Mutating a nanobody against a HEPN domain

A glutamate lies on a helical face of the target, with a pair of arginines and an aspartate nearby and a run of leucine and isoleucine side chains just beyond. The target is a HEPN domain-containing protein from Alphaproteobacteria, and the binder is a nanobody of 120 residues.

Target sequence: MTPQAEASLVRARRDIDEARLIASLGLHGQAARSAYYAAFHAAEALIVERTGRIAKTHRGVHATFSRVTMDGDPGDRELWRTLPDAYRYKELADYSIDPDAIVRDTAAATLIDDATRFVARVAEMLAPPPSEA

Starting nanobody: EVQLAESGGGLVEPGGSLRLSCAASGRTFSDYAMGWGRQAPGKQRELVATITSIGNIFYVDSVKGRFTISRDNAKNTVYLQMNSLKPEDTAVYYCNAARLLPSGEVEISWGQGTQVTVSS

In silico complex, binder last:
């Protein structure tokens, strides 16, 4: 795993921890935004590892991630929907005057769980194969 | 456990400013997200602001642009600078310290509070 991919995964894990912490404090909209960025940075990690390039926009990350995962395990397809689904909550949070009054606690919790699995799956894909015991 | 002691509350006119301080002891301060909540009489305690252990800052909408949270890890202290105070800001202000446990649960400790009163 390249240093750039590793840095993106470190950031992704940090965003998950932040999302859980601020959700427990009642900041559900801001938690949903943090959960999106966790998935976003995990997607960046996979992109940079597979292509050597860094996309500059949210749309670019989404499109490139879709391309680099297209021929992968079909069992991951539903999990990969986390990225565009979470983006909708990030947009809702960015456009709202009070995102924590609009985003429900159950939606934030679901998004945080989905982003956690997303990050874990990307980390698994980027990990070296287990060595022989 | 972390122990928290607030100070800096008082009486101030609308439009005025106050700076709250919260000193922490008992555990490594740098591991905690530090924050402030407030409780007006007859109302539920509400979050005001949080600054995480890595320095990310979150505010509730009602205080954005008027309140600033900061931390000094060398002094184990978190601050809340409150500007453009309104009568609606009248409350007991509580410091908190929060961290994510390995179990996935969040541990939260609260101080005893300091009174802020905004009146003409």
């Amino acid at each position: 795993m390249t240093p750039q991919a590793e840095a993106s995964l470190v950031r992704a894990r940090r965003d998950i921890d932040e999302a859980r912490l601020i959700a427990s404090l009642g900041l559900h909209g801001q938690a949903a935004r943090s959960a999106y960025y966790a998935a976003f940075h995990a997607a960046e990690a996979l992109i940079v590892e597979r292509t050597g390039r860094i996309a500059k926009t949210h749309r670019g990350v989404h499109a490139t991630f879709s391309r680099v995962t297209m021929d992968g395990d079909p069992g991951d397809r539903e999990l990969w929907r986390t990225l565009p689904d979470a983006y909708r909550y990030k947009e809702l949070a960015d456009y709202s005057i009070d995102p924590d009054a609009i985003v429900r606690d159950t939606a934030a919790a679901t998004l945080i769980d989905d982003a956690t699995r997303f990050v874990a799956r990307v980390a698994e894909m980027l990990a070296p194969p287990p060595s022989e015991a | 456990e972390v122990q928290l002691a607030e100070s800096g509350g008082g009486l101030v006119e609308p439009g005025g400013s106050l700076r709250l301080s919260c000193a922490a002891s008992g555990r490594t301060f740098s591991d905690y997200a530090m924050g402030w909540g407030r409780q007006a009489p007859g109302k539920q305690r509400e979050l005001v602001a949080t600054i995480t252990s890595i320095g990310n800052i979150f505010y509730v909408d009602s205080v954005k642009g008027r309140f600033t949270i900061s931390r000094d890890n060398a002094k184990n202290t978190v601050y809340l600078q409150m500007n453009s105070l309104k009568p609606e800001d009248t409350a007991v202000y509580y410091c908190n310290a929060a961290r994510l446990l390995p179990s996935g649960e969040v541990e939260i400790s609260w101080g005893q509070g300091t009174q802020v009163t905004v009146s003409s």

Numbering runs sequentially along each chain and follows no antibody scheme. All structures and binding effects here are computed from models of the complex, and none is measured.

The glutamate is target E18. In the starting model, CDR2 of the binder meets it through N56, which forms a hydrogen bond, and F58, which also reaches target I22, L27 and Q30. Binder A33 rests against target L21, T50 against L25, and framework L47 against L25 and L27. In CDR3, L100 lies over target D17 and R20, V106 over S24 and I108 over L25. Binder D61 sits by the target loop at I97 and D98. Each round mutates the incumbent, the best design so far, and is compared with it.

Round 1. With T52H+N56Q, the predicted affinity of the binder for the target falls sharply. In the incumbent, CDR2 residue T52 only grazes target E18, while N56 lies against it and donates a hydrogen bond. The variant cannot be placed on the target with confidence. Both replacements are larger, and glutamine carries its amide one carbon farther out, so crowding around E18 is a plausible cause. Neither mutation can be blamed individually.

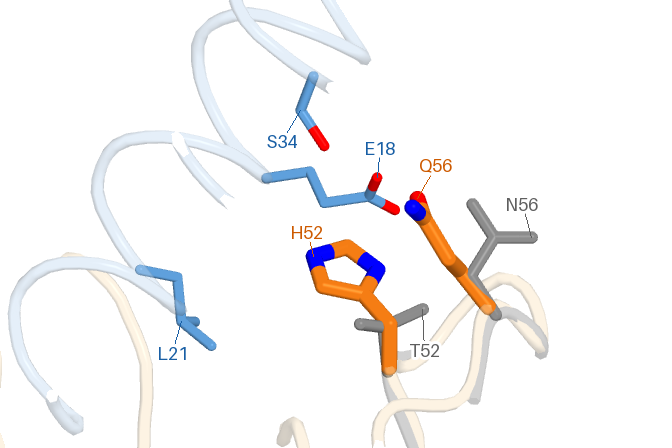
T52H+N56Q laid onto the incumbent's pose near target E18, L21 and S34, with old side chains gray, new ones orange and target residues blue. Dashes in these pictures mark polar contacts in a single prediction; a bond that most other predictions lack is treated as absent in the text.

Round 2. Variant F58E is predicted to be strongly affinity-lowering. The binder's phenylalanine spans target E18, I22, L27 and Q30, and with glutamate in its place the model finds no reliable binding arrangement. The mutation removes a broad nonpolar surface from I22 and L27 and brings a negative charge toward E18, and both effects probably count against it.

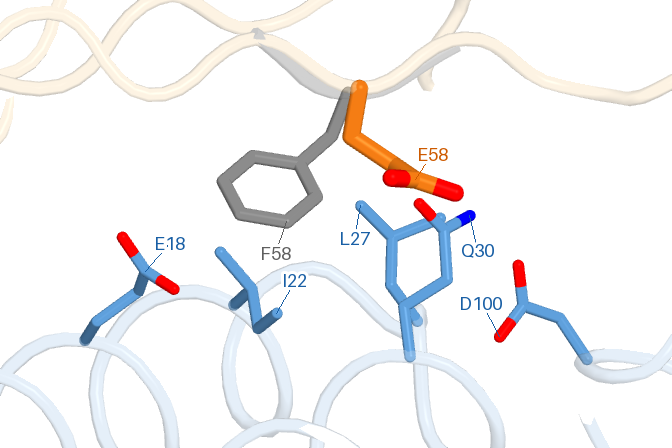
F58E laid onto the incumbent's pose, with target E18, I22, L27, Q30 and D100.

Round 3. Predicted binding to the target after F58Y: improved. Tyrosine keeps the ring's contacts with target E18, I22, L27 and Q30 and adds a hydrogen bond to E18. A phenolic hydroxyl is a good donor for a carboxylate, and here it seems to come at no cost in packing. F58Y is carried forward into the new incumbent.

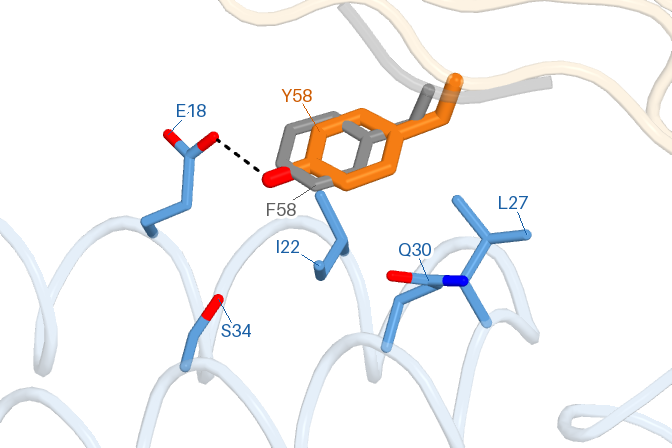
F58Y among target E18, I22, L27, Q30 and S34.

Round 4. With I108A, the computed affinity drops steeply. In the incumbent, this CDR3 isoleucine only brushes target S24 and L25, and alanine makes no lasting contact at all. So light a contact hardly explains so large a loss. The side chain may also support the shape of CDR3 or cover the edge of the interface.

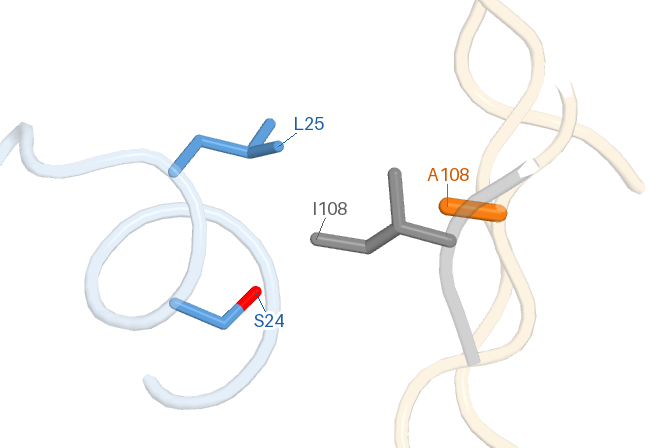
I108A beside target S24 and L25.

Round 5. Variant I108E comes out as roughly affinity-preserving in the prediction. The glutamate just reaches target L25, the faint contact with S24 goes, and binder A33 loses touch with target L21. Taken with the alanine result, this suggests that position 108 needs some length but not necessarily a hydrophobic tip, perhaps because a charge there can face solvent. The incumbent stays, with I108.

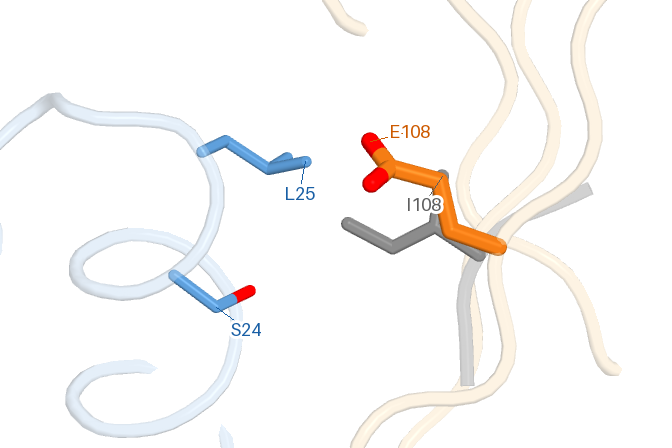
I108E beside target S24 and L25.

Round 6. Modelled binding after T50V+I108Y: greatly reduced. Valine at CDR2 position 50 rests against target L25 as threonine does, and Y108 meets L25 more fully than the isoleucine. Binder D61 gains a hydrogen bond to the backbone of target D98, while A33 loses L21. These contacts do not account for the drop. Valine is about the size of threonine but lacks its hydroxyl, and tyrosine adds considerable bulk, so either could be responsible.

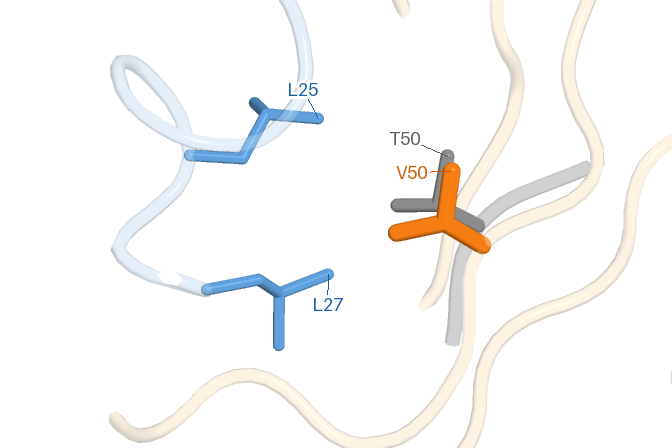
T50V with target L25 and L27.

Round 7. With Y32Q+I54F, the predicted affinity rises. CDR1 position 32 has no steady contact with the target before or after. In CDR2, I54 only skims target E18, whereas F54 lies against both R14 and E18, and binder A33 again loses L21. An aromatic face suits the long side chain and guanidinium group of arginine, which makes F54 the likelier source of the gain, although the pair is not separated. Both mutations enter the incumbent.

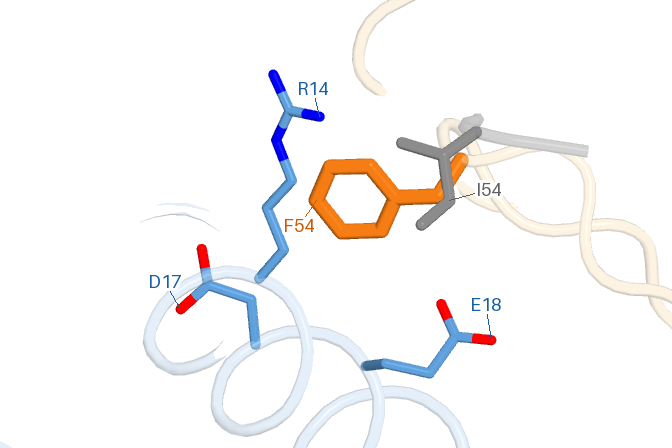
I54F with target R14, D17 and E18.

Round 8. Variant L100F is classed by the prediction as affinity-lowering. The CDR3 leucine lies across target D17 and R20, and phenylalanine keeps these contacts and extends to L21. Elsewhere, the backbone of binder G104 gains a hydrogen bond to target R20, I108 settles against L25, and D61 against I97. The added contacts do not explain a loss. One possibility is that the rigid ring fits less comfortably than leucine and shifts the loop. L100 is retained.

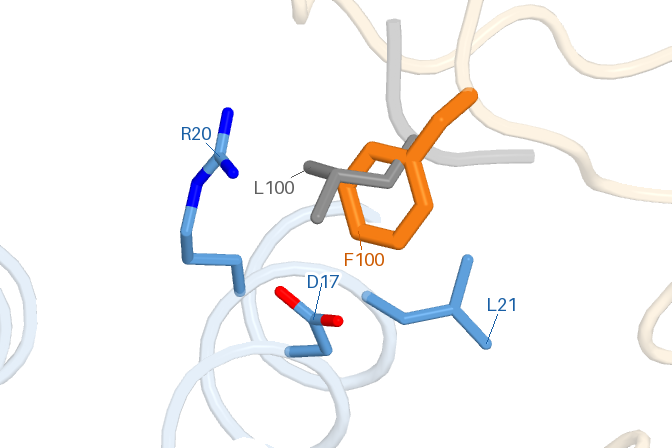
L100F with target D17, R20 and L21.

Round 9. Computed binding after T50E+F54L: far weaker. In the incumbent, T50 touches target L25 and F54 covers R14 and E18, but the variant has no dependable position on the target. Glutamate would put a charge against a leucine, where it may be hard to keep hydrated, and leucine at 54 gives up the flat face offered to R14. The share of each is unknown.

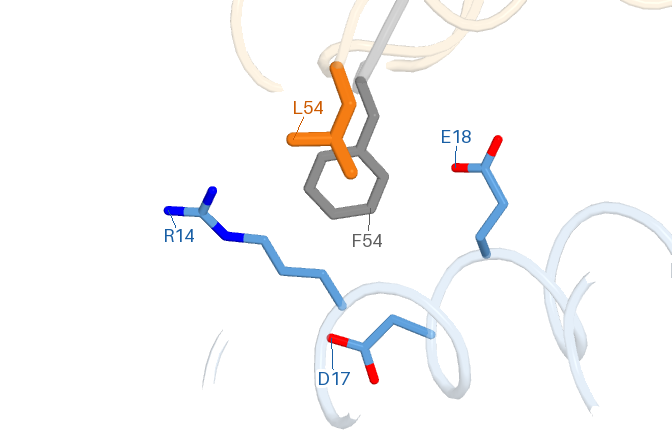
F54L with target R14, D17 and E18.

Round 10. With T50I+N56M, the modelled affinity falls a long way. Isoleucine keeps the contact with target L25. Methionine still touches target E18 but cannot make the hydrogen bond that asparagine does, and leaving a carboxylate beside a nonpolar group with one less donor is a likely cost. However, this variant also loses the hydroxyl at position 50, as the T50V pair does, so the loss cannot be assigned to N56M alone.

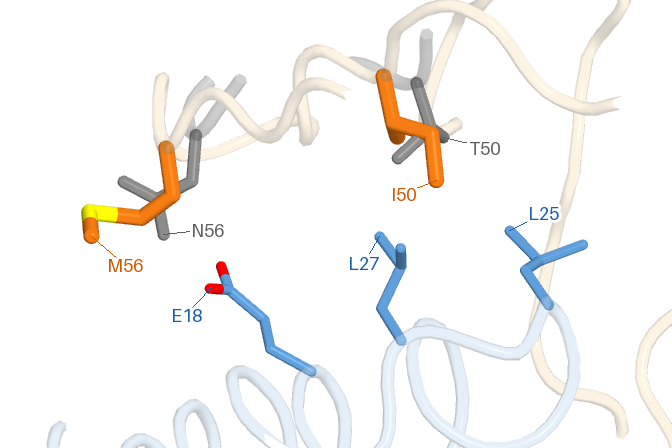
T50I+N56M with target E18, L25 and L27.

Round 11. Variant L100W is predicted to be severely affinity-lowering. Where leucine sits over target D17 and R20, tryptophan yields no trustworthy model of the complex. Phenylalanine and tryptophan, each tested alone, fare worse in order of size, which suggests that there is limited room between CDR3 and the target helix at this position.

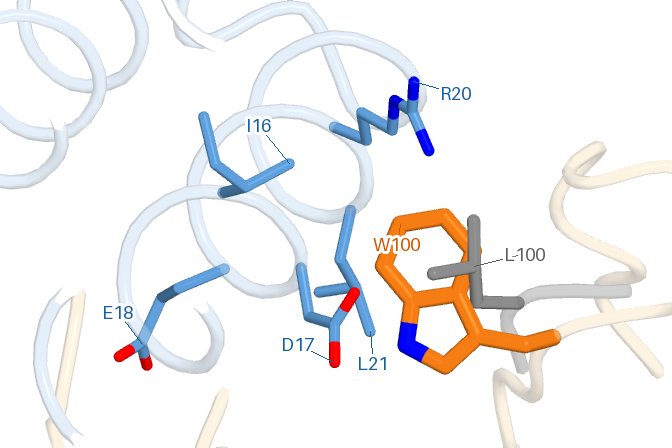
L100W laid onto the incumbent's pose, with target I16, D17, E18, R20 and L21.

Round 12. Predicted binding after Y58S: much reduced. The tyrosine bonds to target E18 while covering I22, L27 and Q30, and the serine variant cannot be docked with any certainty. Serine has a hydroxyl too, but it is probably too short to deliver it to E18, and it offers almost nothing to the nonpolar residues. The ring appears to serve as both a packing surface and a spacer.

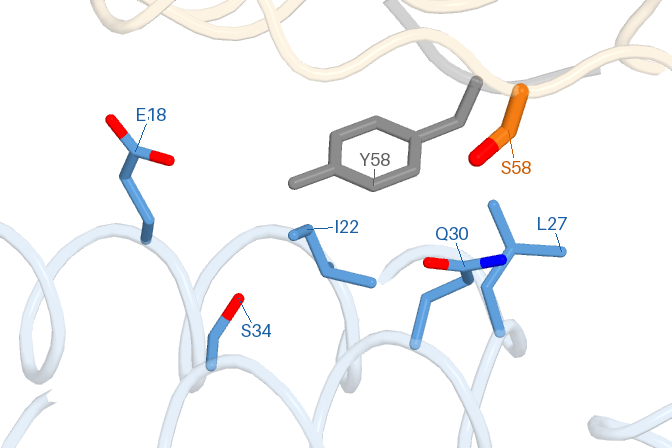
Y58S laid onto the incumbent's pose, with target E18, I22, L27, Q30 and S34.

Round 13. With F54N+A98L, the expected affinity declines. Asparagine at 54 makes a hydrogen bond to target E18 but gives up the ring's packing against R14 and E18. In CDR3, A98 is only just in reach of target L21, and leucine there meets both L21 and L25. These new contacts look chemically reasonable, so either they fail to repay the loss of the ring or the larger residue at 98 brings a strain of its own. The incumbent is unchanged.

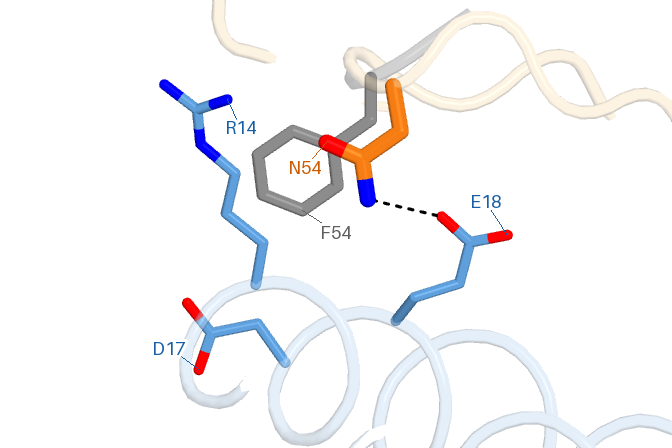
F54N with target R14, D17 and E18.

Round 14. Variant D31P+Y59V is computed to be affinity-enhancing. Neither CDR1 position 31 nor CDR2 position 59 holds a steady contact with the target, in the incumbent or in the variant. The changes appear elsewhere: binder Q32 now meets target L21, V106 reaches R20, and L47 loses L25. Any benefit is therefore probably indirect. Proline may restrict CDR1 in a way that presents Q32, and valine suits a strand backbone, but neither idea is tested separately. Both mutations are carried forward.

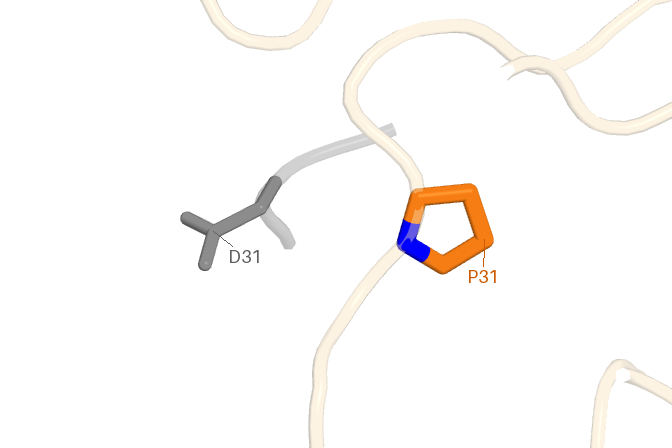
D31P, with the old binder laid onto the new pose and no target residue close enough to be drawn.

Round 15. Modelled binding after F54L+Y58W: sharply reduced. F54 by now covers target R14, D17 and E18, and leucine keeps R14 and E18 but not D17. Tryptophan at 58 retains target L27 and Q30 while losing I22 and all contact with E18, including the hydrogen bond. Binder T50 also leaves L25 and V106 leaves R20, although L47 regains L25. The larger ring seems unable to sit as tyrosine does, but F54L may contribute as well.

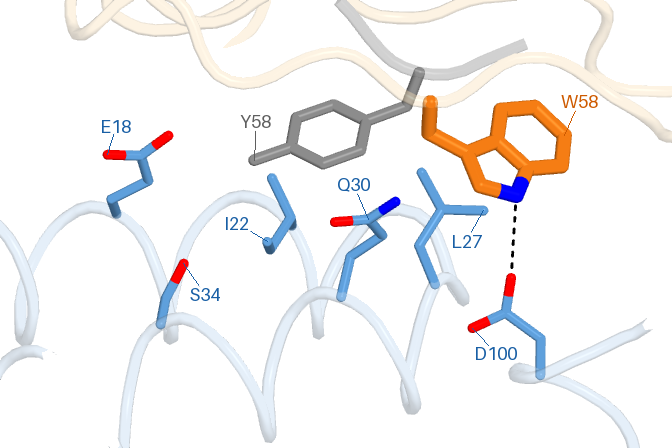
Y58W with target E18, I22, L27, Q30, S34 and D100.

Round 16. With I57T+I108A, the predicted affinity again falls heavily. CDR2 position 57 stays clear of the target with either side chain. I108 rests against target S24 in the incumbent, and alanine loses that contact, while binder A33 and L100 both pick up L21. Since I108A alone is very costly in round 4, it is the likely cause here, and the effect of I57T remains unknown.

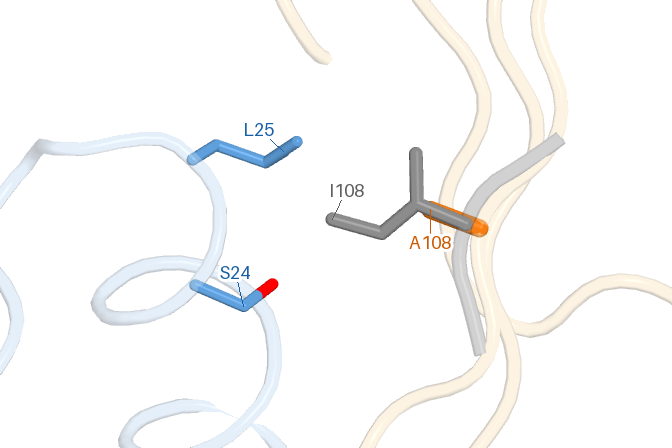
I108A in the I57T+I108A variant, beside target S24 and L25.

The best design overall is the incumbent from round 14, which carries D31P+Y32Q+I54F+F58Y+Y59V. It is predicted to bind far better than the starting nanobody, and its interface is modelled with confidence.

Final nanobody: EVQLAESGGGLVEPGGSLRLSCAASGRTFSPQAMGWGRQAPGKQRELVATITSFGNIYVVDSVKGRFTISRDNAKNTVYLQMNSLKPEDTAVYYCNAARLLPSGEVEISWGQGTQVTVSS

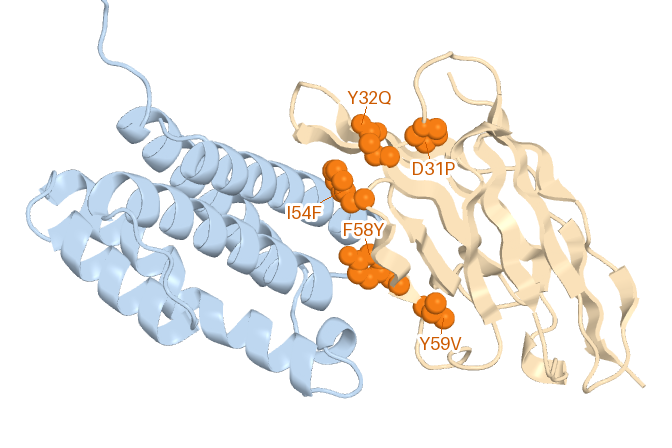
The final complex, with the target pale blue, the binder pale orange and the side chains that differ from the start shown as orange spheres.

The predictions favor a binder that surrounds target E18 with neutral hydrogen-bond donors, here T52, N56 and Y58 of CDR2. Position 58 has the clearest requirement: a ring that covers target I22, L27 and Q30, ideally with a hydroxyl for E18. Phenylalanine is favored at 54, across target R14, D17 and E18, although the evidence comes only from paired mutations.

Along the rest of the site, the models favor a medium aliphatic residue at binder position 100 over target D17 and R20, and a side chain longer than alanine at 108, where isoleucine and glutamate fare about equally. Binder V106 covers target R20, L21 and S24, Q32 meets L21, and L47 meets L27. The small, polar T50 is best left against target L25, since every pair that replaces it fares much worse. Binder D61 remains near the like charge of target D98, and no round tests a change there.

The predictions argue against an acidic or very small residue at 58, aromatic rings at 100 and alanine at 108. They also advise caution with tryptophan at 58 and with larger residues at 52 and 56. Extra contacts alone do not ensure better predicted binding, and positions that do not touch the target, such as 31 and 59, may still be worth varying.